# Reading the RraA surface, one mutation at a time

The binder in this story covers a patch of mixed character on its target: a run of loop rich in proline and leucine, edged by strands that carry both positive and negative charges. The target is the ribonuclease E activity regulator RraA from Burkholderiales, a member of a family known for restraining the RNA-cutting enzyme ribonuclease E. The binder is a 63-residue miniprotein with a short leading loop and two helices.

Every structure and every outcome below is computed by a structure prediction model judging the interface; no experiment has confirmed any of it.

Target sequence: MNSTSTCDWCDAHKSTAQGPQELRVLALPWRSYGARATFSGPAVTVQALDDNSEVKRWLESPGEGRVLVVDGHGSMRRALLGGNMAASAARQGWAGVLVCAAVRDVAELALADVGIFALGTVPLPTERRGQGLSQIPVRLGGVTVLPGDLIVADADGVIALPPAFSTGPSMAAGAAS

Starting binder sequence: MPLDEFTDEELDEINRRYGNALGAALAAYRSGKISAETAGQYARAYLQFLILRAARDERRRRQ

Predicted structure:
């Protein structure tokens, strides 16, 4: 993961940043919980309010170096992700997970070889009632993330870039492998 | 409800972004850079957005 840092990306695009088709900063108080403090990859988007059914489905599927972007509406009522799903994400090859809500099992998250950023922790888990939508527009930190946007996360924050900034339709560029 | 948090202006911009992404994916497919399956993922995401927006617009008409 020797990629360009969020600060380096922002330096390169500071005159045009925050436009809808530009570099966007997901300005939320992210905290790092996973073993990887930096990560990047194409976005898979999920909208889920206190129901982690779609989060579970994705993280138990092959990650292919992608980042799961979860719009949990900033809820701190119940954790959307815990130790079991963090282990699955690492095993399945996800680069990372952004949880705009709460997580739990901090000690287990720290051992999972995957990036995990979230807004905080709560010990109570969510229910699984088959709710949520995937691969739709989600709003995090005042900006919209679409499927396929390049996510970059490190100690200084999280940004989203249009796919064309790095490789064009970059989820497809992985098809050369 | 899906897309209720977005204004009409925001949805117009999102629609443009989906269209641009699909256009770029189709060009990449034609030049051999991506598979048909990958290009199809962009098409399906855009179709889902259009359907969800139509449903959202219908809900607002009933109010």
């Amino acid at each position: 993961m020797n990629s360009t840092s969020t600060c380096d990306w922002c330096d390169a695009h500071k005159s045009t940043a925050q436009g809808p088709q530009e570099l966007r900063v997901l300005a939320l108080p992210w905290r790092s919980y996973g073993a990887r403090a930096t990560f990047s990859g194409p976005a898979v988007t999920v909208q889920a309010l206190d129901d982690n059914s779609e989060v579970k489905r994705w993280l138990e599927s092959p990650g292919e170096g992608r980042v799961l972007v979860v719009d949990g509406h900033g809820s701190m009522r119940r954790a959307l992700l815990g130790g079991n799903m963090a282990a699955s994400a690492a095993r399945q090859g996800w680069a990372g997970v952004l949880v705009c809500a709460a997580v739990r099992d901090v000690a287990e998250l720290a051992l999972a070889d995957v990036g995990i950023f979230a807004l905080g922790t709560v010990p109570l888990p969510t229910e699984r009632r088959g709710q949520g939508l995937s691969q739709i527009p989600v709003r995090l930190g005042g900006v919209t993330v679409l499927p396929g946007d390049l996510i970059v996360a490190d100690a200084d924050g999280v940004i989203a870039l249009p796919p064309a900034f790095s490789t064009g339709p970059s989820m497809a560029a992985g098809a050369a492998s | 409800m899906p897309l209720d948090e977005f204004t009409d202006e925001e949805l117009d911009e999102i629609n443009r972004r989906y269209g641009n992404a699909l256009g770029a994916a189709l060009a990449a497919y034609r030049s051999g850079k991506i598979s048909a399956e990958t290009a199809g993922q962009y098409a399906r995401a855009y179709l889902q957005f259009l359907i969800l927006r139509a449903a959202r617009d219908e809900r607002r008409r009933r109010q």

In the starting model, the binder's leading loop sets Pro2 against target Leu133, and Leu3 and Phe6 against target Pro137. Along helix 1, Glu10 pairs with target Arg139, Ile14 rests on Pro137 and Thr144, and Arg17 reaches target Asp149. Tyr18 covers target Pro137, Leu146 and Pro147. From helix 2, Gln48 hydrogen-bonds to the target backbone at Ser134 and Gln135.

Each variant is compared with the template, meaning the best design at that point. A mutation is carried forward only when its variant becomes the new template.

## 1. Glu13 to Asp with Arg17 to Gln

With Glu13 to Asp and Arg17 to Gln, both on helix 1, the overall complex seems more loosely bound in the prediction, and the template stays. Glu13 had rested on target Pro20. Arg17 had done more: a salt bridge with target Asp149, hydrogen bonds to the backbone of Pro20 and Thr144, and packing on Pro20, Gln21 and Leu146, all despite sitting near the like-charged Arg24. The model finds no placement it trusts for either new side chain. Glutamine cannot form Arg17's salt bridge, a likely cost, but the pair leaves the blame undivided.

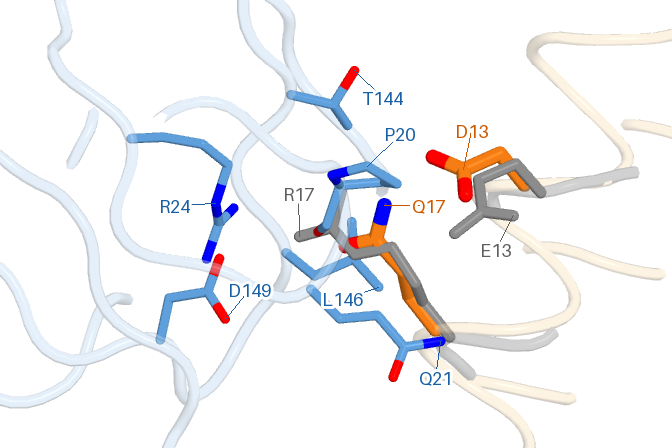
Arg17 to Gln and Glu13 to Asp laid onto the earlier pose, with the old side chains gray, the new ones orange and target residues including Pro20, Leu146 and Asp149 blue. The close-ups each come from a single predicted structure, whose polar contacts are dashed; a bond that most other predictions lack is treated as absent in the text.

## 2. Phe6 to Asp

Against the template, Phe6 to Asp, in the leading loop, is predicted to leave the binder a better binder, and it is carried forward. Phe6 had packed on target Pro137 and Arg139; Asp6 instead forms a salt bridge with Arg139 and a hydrogen bond to Thr144. The pose shifts too. Glu10 gives up its salt bridge with Arg139 and leans on Pro20, Ile14 moves from Pro137 to Pro20, and Pro2 leaves Leu133, while Glu5 now packs on Arg139. The new charge pairing may repay the lost aromatic contact, though the shift means other contacts could share the credit.

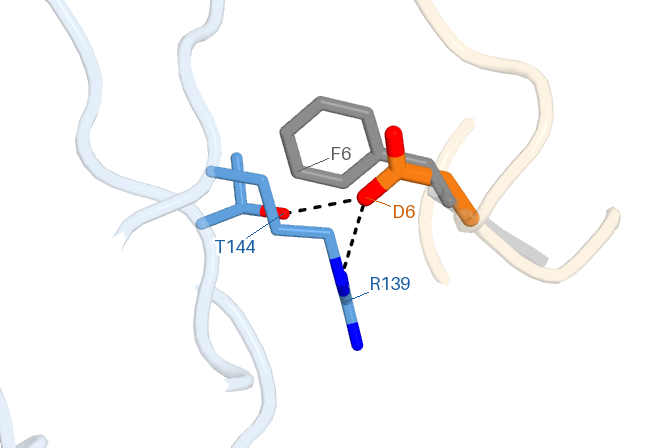
Phe6 to Asp, with the old binder laid onto the new pose beside target Arg139 and Thr144.

## 3. Gln48 to Lys

As a result of Gln48 to Lys, on helix 2, predicted affinity toward the target is lost, and by a large margin; the template stays. Yet Lys48 keeps what Gln48 had, a hydrogen bond to the backbone of target Ser134 and packing on Ile136. Elsewhere, Pro2 returns to Leu133, Glu10 recovers its salt bridge with Arg139 and Ile14 reaches Thr144. Against that, Glu5 leaves Arg139, Glu10 leaves Pro20 and Arg17 drops a hydrogen bond to the backbone of Pro147. These contacts do not explain so large a fall.

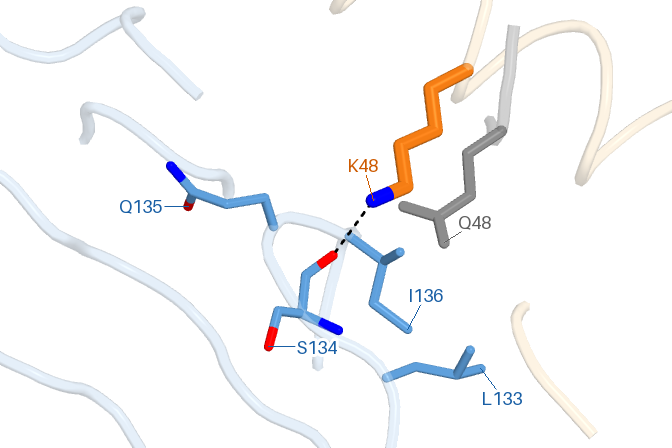
Gln48 to Lys near target Leu133, Ser134, Gln135 and Ile136.

## 4. Ile14 to Val

Swapping in Ile14 to Val, on helix 1, is predicted to leave the binder a far weaker binder of the target, so the template keeps its isoleucine. Ile14 had packed on target Pro20 and Leu146, and the model cannot settle where Val14 would sit. Valine is just as greasy but one carbon smaller, so the likeliest reading is that this greasy spot needs the extra reach.

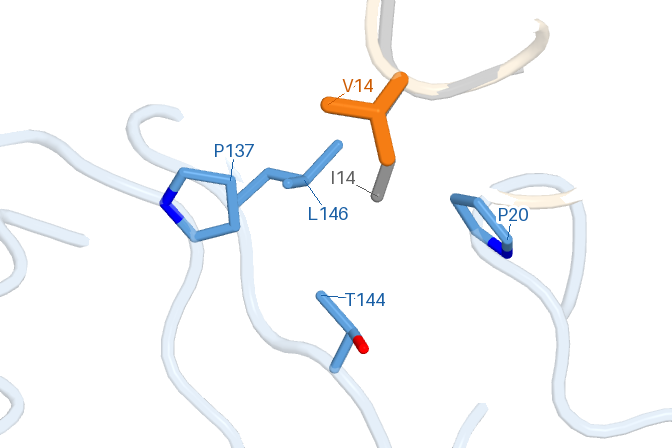
Ile14 to Val, with target Pro20, Pro137, Thr144 and Leu146 drawn.

## 5. Glu5 to Asp with Thr38 to Arg

For Glu5 to Asp in the leading loop and Thr38 to Arg on helix 2, the predicted effect is neutral for binding, and the template is kept. Glu5 had packed on target Arg139; the shorter Asp5 holds no lasting contact. Thr38 had touched nothing, whereas Arg38 forms a salt bridge with target Glu54 and hydrogen bonds to the backbone of Gly130 and Gly132. The new contacts may offset the lost one, but the binder also adopts a different pose, so the two mutations cannot be weighed separately.

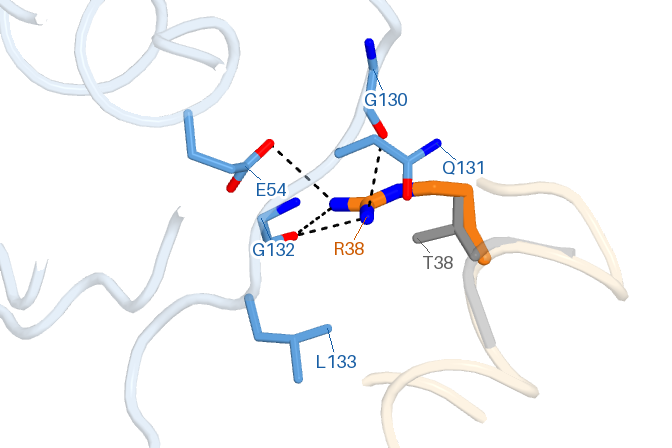
Thr38 to Arg, with the old binder laid onto the new pose near target Glu54, Gly130, Gln131, Gly132 and Leu133.

## 6. Arg17 to Trp

With Arg17 to Trp, the overall complex seems far more loosely bound in the model, and the arginine stays in the template. In this pose Arg17 makes a salt bridge with target Asp149, hydrogen-bonds to the backbone of Pro147 and packs on Leu146 and Pro163, again close to Arg24. No reliable position emerges for Trp17. Tryptophan offers plenty of surface but no positive charge, so the lost partner for Asp149 is a plausible cause.

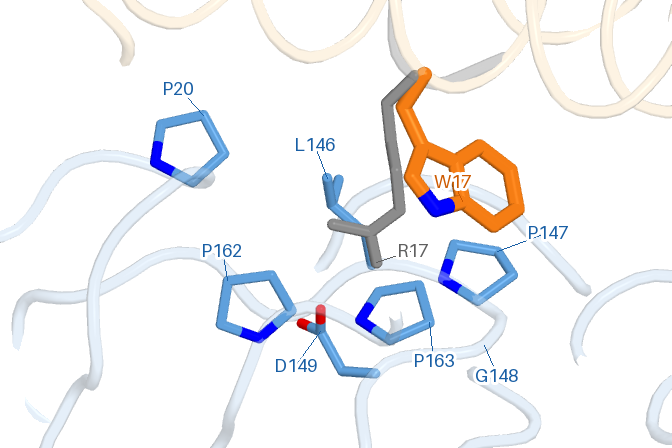
Arg17 to Trp laid onto the earlier pose, with target residues including Leu146, Pro147, Asp149 and Pro163.

## 7. Glu10 to Gln

Against the template, Glu10 to Gln, on helix 1, is predicted to leave the binder a much poorer binder, and it is not adopted. Glu10 had packed on target Pro20, and the prediction gives Gln10 no dependable place. The two side chains are nearly the same size, which suggests that the negative charge matters here. The contact with Pro20 alone does not show why.

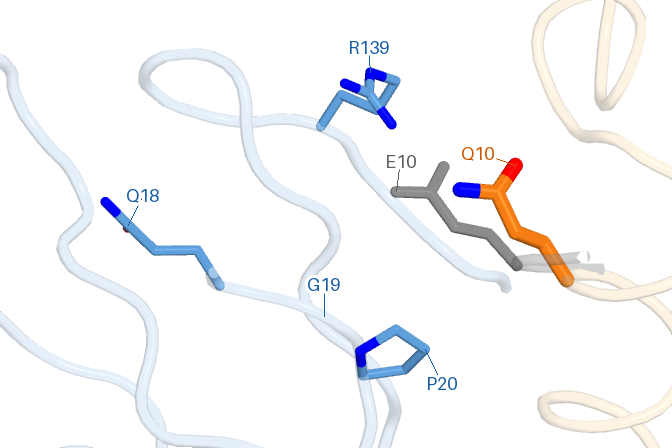
Glu10 to Gln near target Gln18, Gly19, Pro20 and Arg139.

## 8. Glu5 to Arg

As a result of Glu5 to Arg, in the leading loop, predicted affinity toward the target is lost, again heavily, and the template is unchanged. Glu5 had lain against target Arg139. For Arg5 the model commits to no arrangement. Placing a positive side chain where a negative one met an arginine probably turns attraction into repulsion.

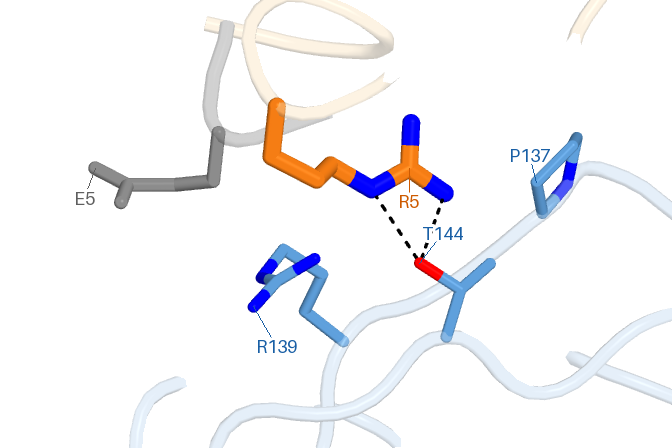
Glu5 to Arg near target Pro137, Arg139 and Thr144.

## 9. Glu5 to Gln with Ile14 to Val

Swapping in Glu5 to Gln and Ile14 to Val together is predicted to leave the binder a far weaker binder of the target, and neither is kept. Glu5 had packed on target Arg139, and Ile14 on Pro20 and Leu146; neither replacement is placed with any certainty. Ile14 to Val was just as damaging by itself in variant 4, on this same template, so it may account for the loss. What Gln5 adds cannot be read from this pair.

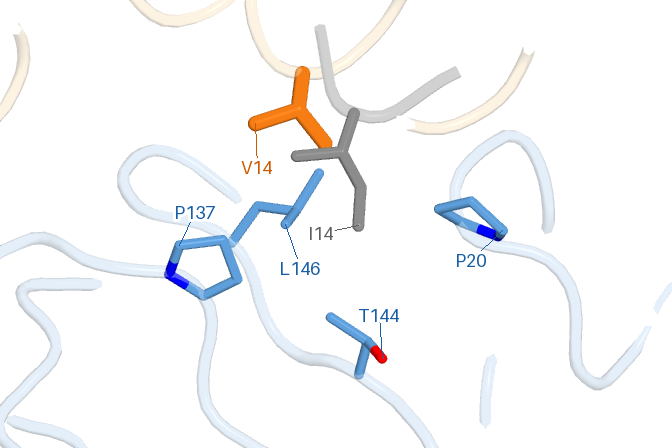
Ile14 to Val, as part of the double variant, near target Pro20, Pro137, Thr144 and Leu146.

## 10. Leu3 to Ser

The predicted effect of Leu3 to Ser, in the leading loop, is strongly unfavorable for binding, and the template keeps Leu3. That leucine packs on target Pro137, while the model has no trustworthy location for Ser3. Serine is small and polar, so it probably cannot replace the greasy contact with the proline.

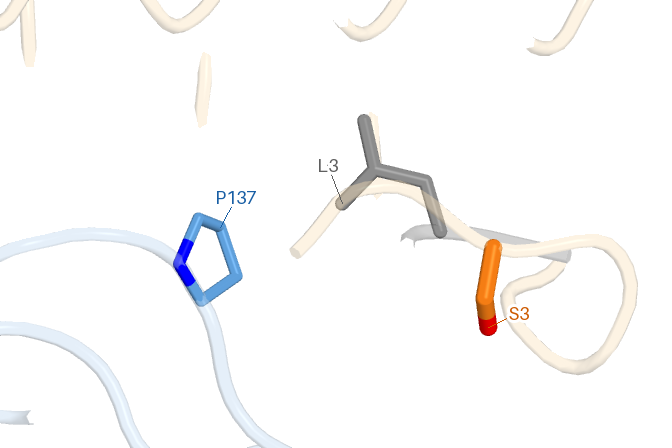
Leu3 to Ser laid onto the earlier pose beside target Pro137.

## 11. Glu5 to Gln with Tyr42 to Phe

With Glu5 to Gln and Tyr42 to Phe, the latter on helix 2, the overall complex seems far more loosely bound by prediction, and both are set aside. Glu5 had packed on target Arg139; Tyr42 had no lasting contact with the target. Both new side chains are left without a credible position. Losing the negative charge beside Arg139 may contribute, but nothing here separates the two mutations.

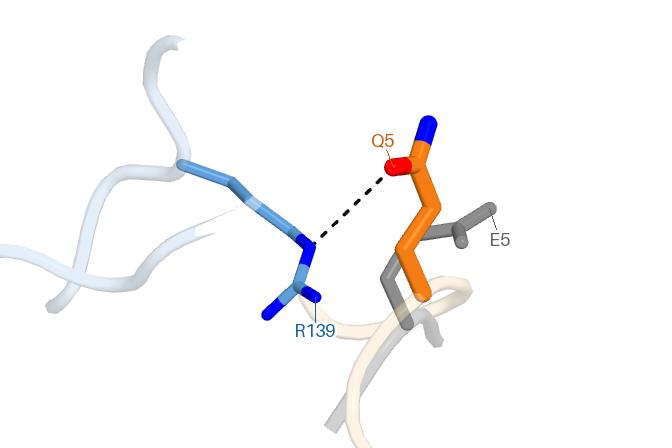
Glu5 to Gln beside target Arg139.

## 12. Arg60 to Lys

Against the template, Arg60 to Lys, near the end of helix 2, is predicted to leave the binder a better binder, and it is carried forward. Neither side chain has a lasting contact with the target, and the positive charge is the same in both. The contacts offer no explanation for the gain.

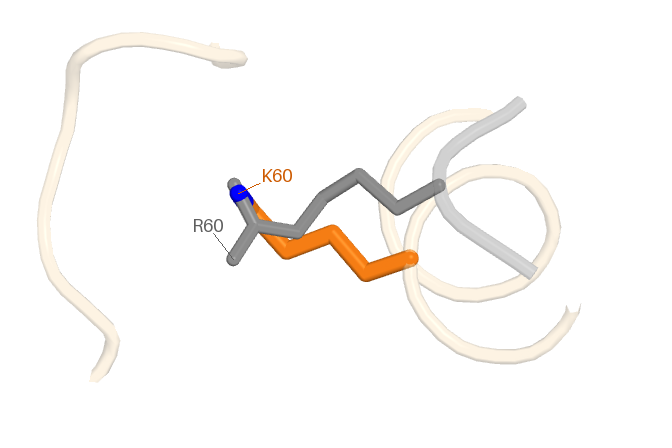
Arg60 to Lys, with no target residue close enough to be drawn.

## 13. Asp6 to Phe with Tyr42 to Phe

As a result of Asp6 to Phe and Tyr42 to Phe, predicted affinity toward the target is gained, and both are carried forward. Position 6 thus returns to its starting residue. Asp6 gives up its salt bridge with target Arg139 and hydrogen bond to Thr144; Phe6 packs on Pro137, Arg139 and Thr144. Phe42 packs on target Gly148, Pro163 and Phe165, where Tyr42 had touched nothing steadily.

The pose shifts as well. Pro2 regains Leu133, and Glu5 trades its packing and salt bridge with Arg139 for a hydrogen bond to Gln47, close to the like-charged Asp71. Glu10 leaves Pro20. The added aromatic packing is a reasonable explanation, but the credit belongs to the pair.

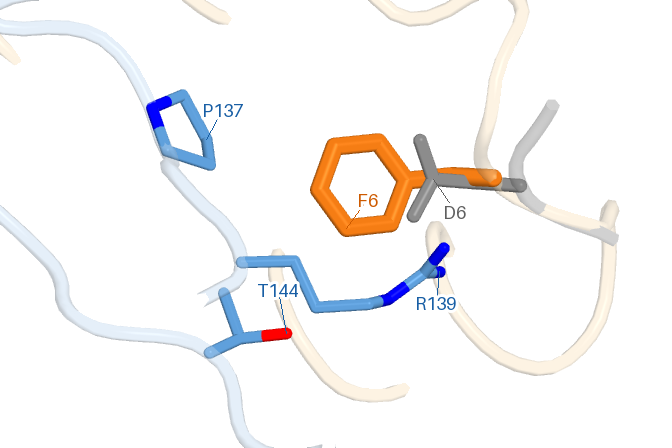
Asp6 to Phe, with the old binder laid onto the new pose near target Pro137, Arg139 and Thr144.

## 14. Ile34 to Gly

Swapping in Ile34 to Gly, in the loop between the helices, is predicted to leave the binder a far weaker binder of the target, and the template stands. Ile34 packs on target Phe165, and Gly34 has no lasting contact. Arg17 also rearranges: it gains a hydrogen bond to the backbone of Pro20 and packing on Pro162, but loses its hydrogen bond to the backbone of Thr144 and its packing on Arg24. With no side chain, glycine probably leaves Phe165 poorly covered.

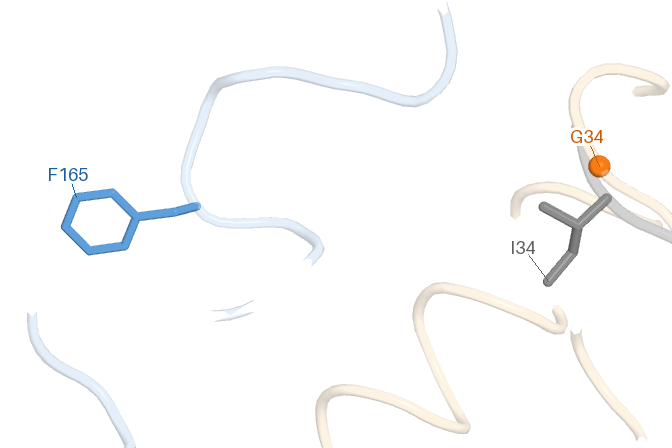
Ile34 to Gly beside target Phe165.

## 15. Phe6 to Pro

The predicted effect of Phe6 to Pro is strongly unfavorable for binding, and Phe6 remains in the template. The phenylalanine spans target Pro137, Arg139 and Thr144, whereas Pro6 gets no position the model stands behind. Proline is smaller and not aromatic, so it likely covers too little of this surface.

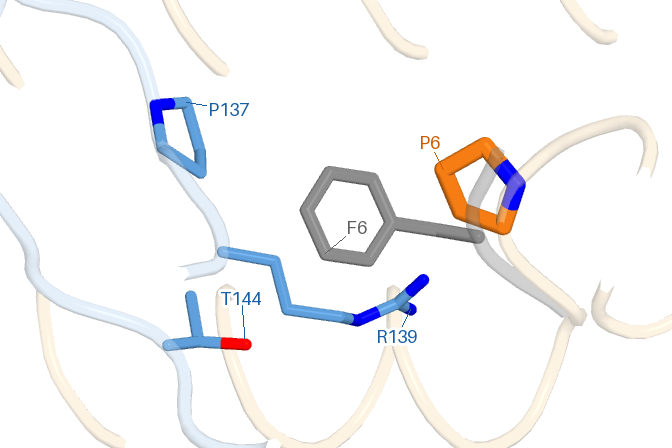
Phe6 to Pro laid onto the earlier pose near target Pro137, Arg139 and Thr144.

## 16. Phe42 to Met

With Phe42 to Met, the overall complex seems more loosely bound in the prediction, and the template keeps Phe42. The phenylalanine packs on target Gly148, Pro163 and Phe165; Met42 packs on Pro147 instead. New hydrogen bonds appear, from Tyr18 to the backbone of Gln135 and from Thr38 to Glu64, while Glu5 loses its bond to Gln47 and Ile14 leaves Thr144. Methionine is greasy but not aromatic, which may make it a poorer match for Phe165.

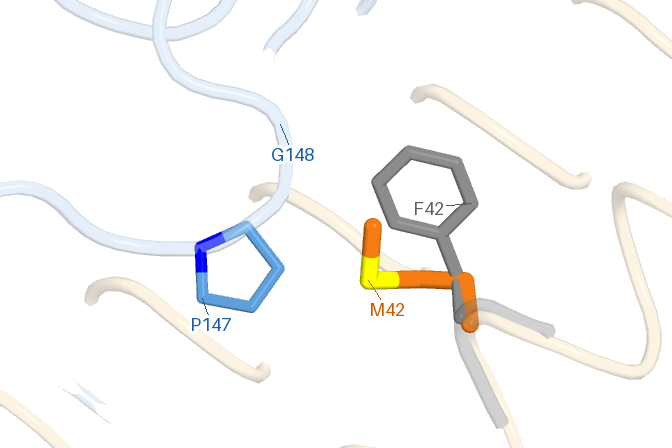
Phe42 to Met, with the old binder laid onto the new pose near target Pro147 and Gly148.

## 17. Pro2 to Phe with Tyr18 to Ser

Against the template, Pro2 to Phe and Tyr18 to Ser are together predicted to leave the binder a much poorer binder, and neither is adopted. Pro2 packs on target Leu133, and Tyr18 on Pro137, Leu146 and Pro147. Neither Phe2 nor Ser18 is modelled with confidence. Serine is far smaller than tyrosine and would probably expose those target residues, but the share due to Phe2 is unknown.

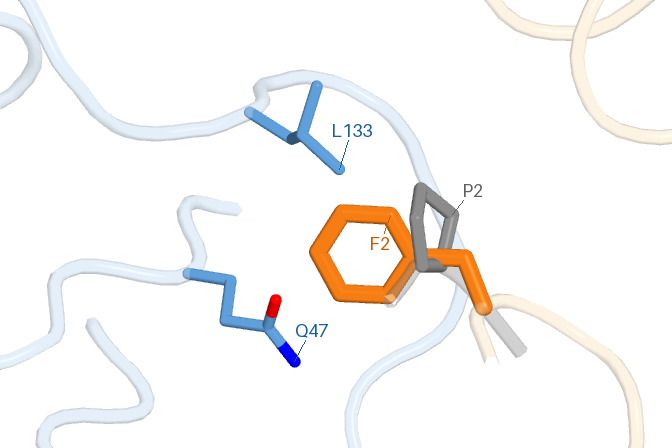
Pro2 to Phe near target Gln47 and Leu133.

## 18. Phe6 to Glu with Arg17 to Met

As a result of Phe6 to Glu and Arg17 to Met, predicted affinity toward the target is lost by a wide margin, and the template is unchanged. Phe6 packs on target Pro137, Arg139 and Thr144. Arg17 pairs with Asp149, hydrogen-bonds to the backbone of Thr144 and packs on Gln21, Arg24 and Leu146. The model is unsure of both replacements. Methionine cannot supply Arg17's charge, a probable part of the loss, though the two mutations are not separated.

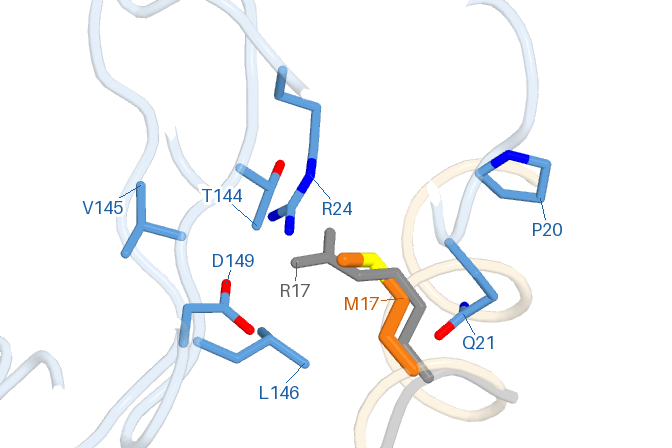
Arg17 to Met laid onto the earlier pose, with target residues including Gln21, Thr144, Leu146 and Asp149.

## 19. Arg17 to Gln

Swapping in Arg17 to Gln by itself is predicted to leave the binder a far weaker binder of the target, so the arginine stays. The contacts at stake are those of variant 18: the salt bridge with target Asp149, the hydrogen bond to the backbone of Thr144, and the packing on Gln21, Arg24 and Leu146. Gln17 has no pose worth trusting. Glutamine is polar but uncharged, so the missing salt bridge is again the likely weakness.

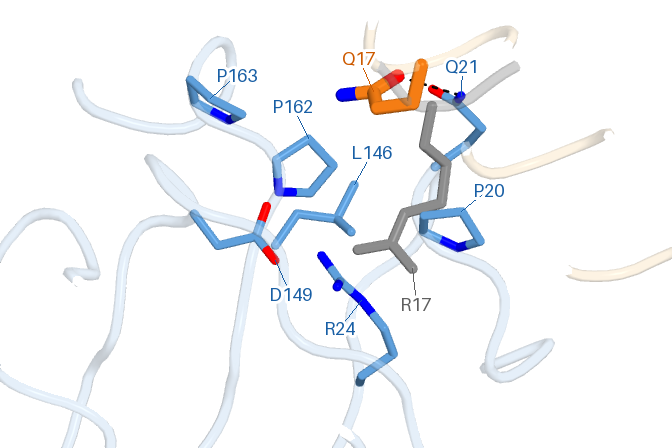
Arg17 to Gln near target residues including Gln21, Arg24, Leu146 and Asp149.

## The design that remains

The overall best is variant 13, predicted to bind far better than the starting design. It differs from the start at only two positions, Tyr42 to Phe and Arg60 to Lys, since position 6 went to aspartate and came back.

Final binder sequence: MPLDEFTDEELDEINRRYGNALGAALAAYRSGKISAETAGQFARAYLQFLILRAARDERKRRQ

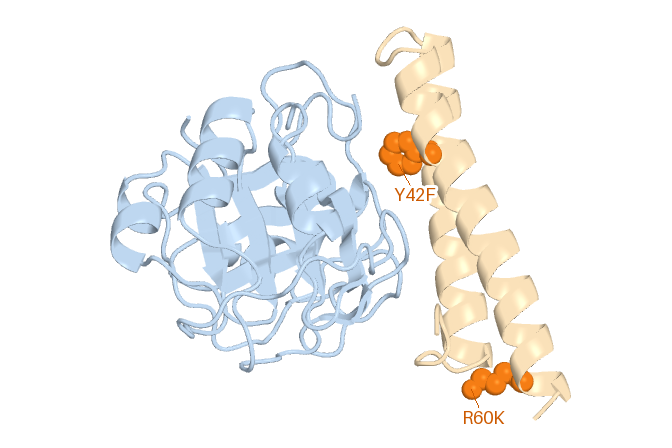
The whole final complex, with the target pale blue, the binder pale orange and the side chains that differ from the start shown as orange spheres.

## What this target wants from a binder

The predictions favor a positive side chain at position 17, where arginine can meet target Asp149. Glutamine alone was far worse there, as was tryptophan, and methionine failed in company.

Around the target's prolines and Leu146, they favor greasy side chains of the right size: leucine at position 3 and isoleucine at 14, where even valine fell well short. Tyr18 covers the same area, but its only test came paired with a change at Pro2.

Near target Phe165, isoleucine at 34 and phenylalanine at 42 look best. Glycine at 34 and methionine at 42 both lost ground, though the gain on introducing Phe42 was shared with a change at position 6.

Position 6 is less settled. Aspartate helped in the early pose and phenylalanine returned as part of a later gain, while proline was heavily disfavored.

Negative charge looks useful at positions 5 and 10 of the binder. Arginine at 5 and glutamine at 10 were both costly, while aspartate at 5 was tried only beside another mutation. Gln48 is also best left alone, although the contacts do not say why lysine fails, and the benefit of Lys60 is equally unexplained.

What to avoid, then, is removing the charge at 17, trimming the greasy contacts, or placing a positive side chain at 5 near target Arg139.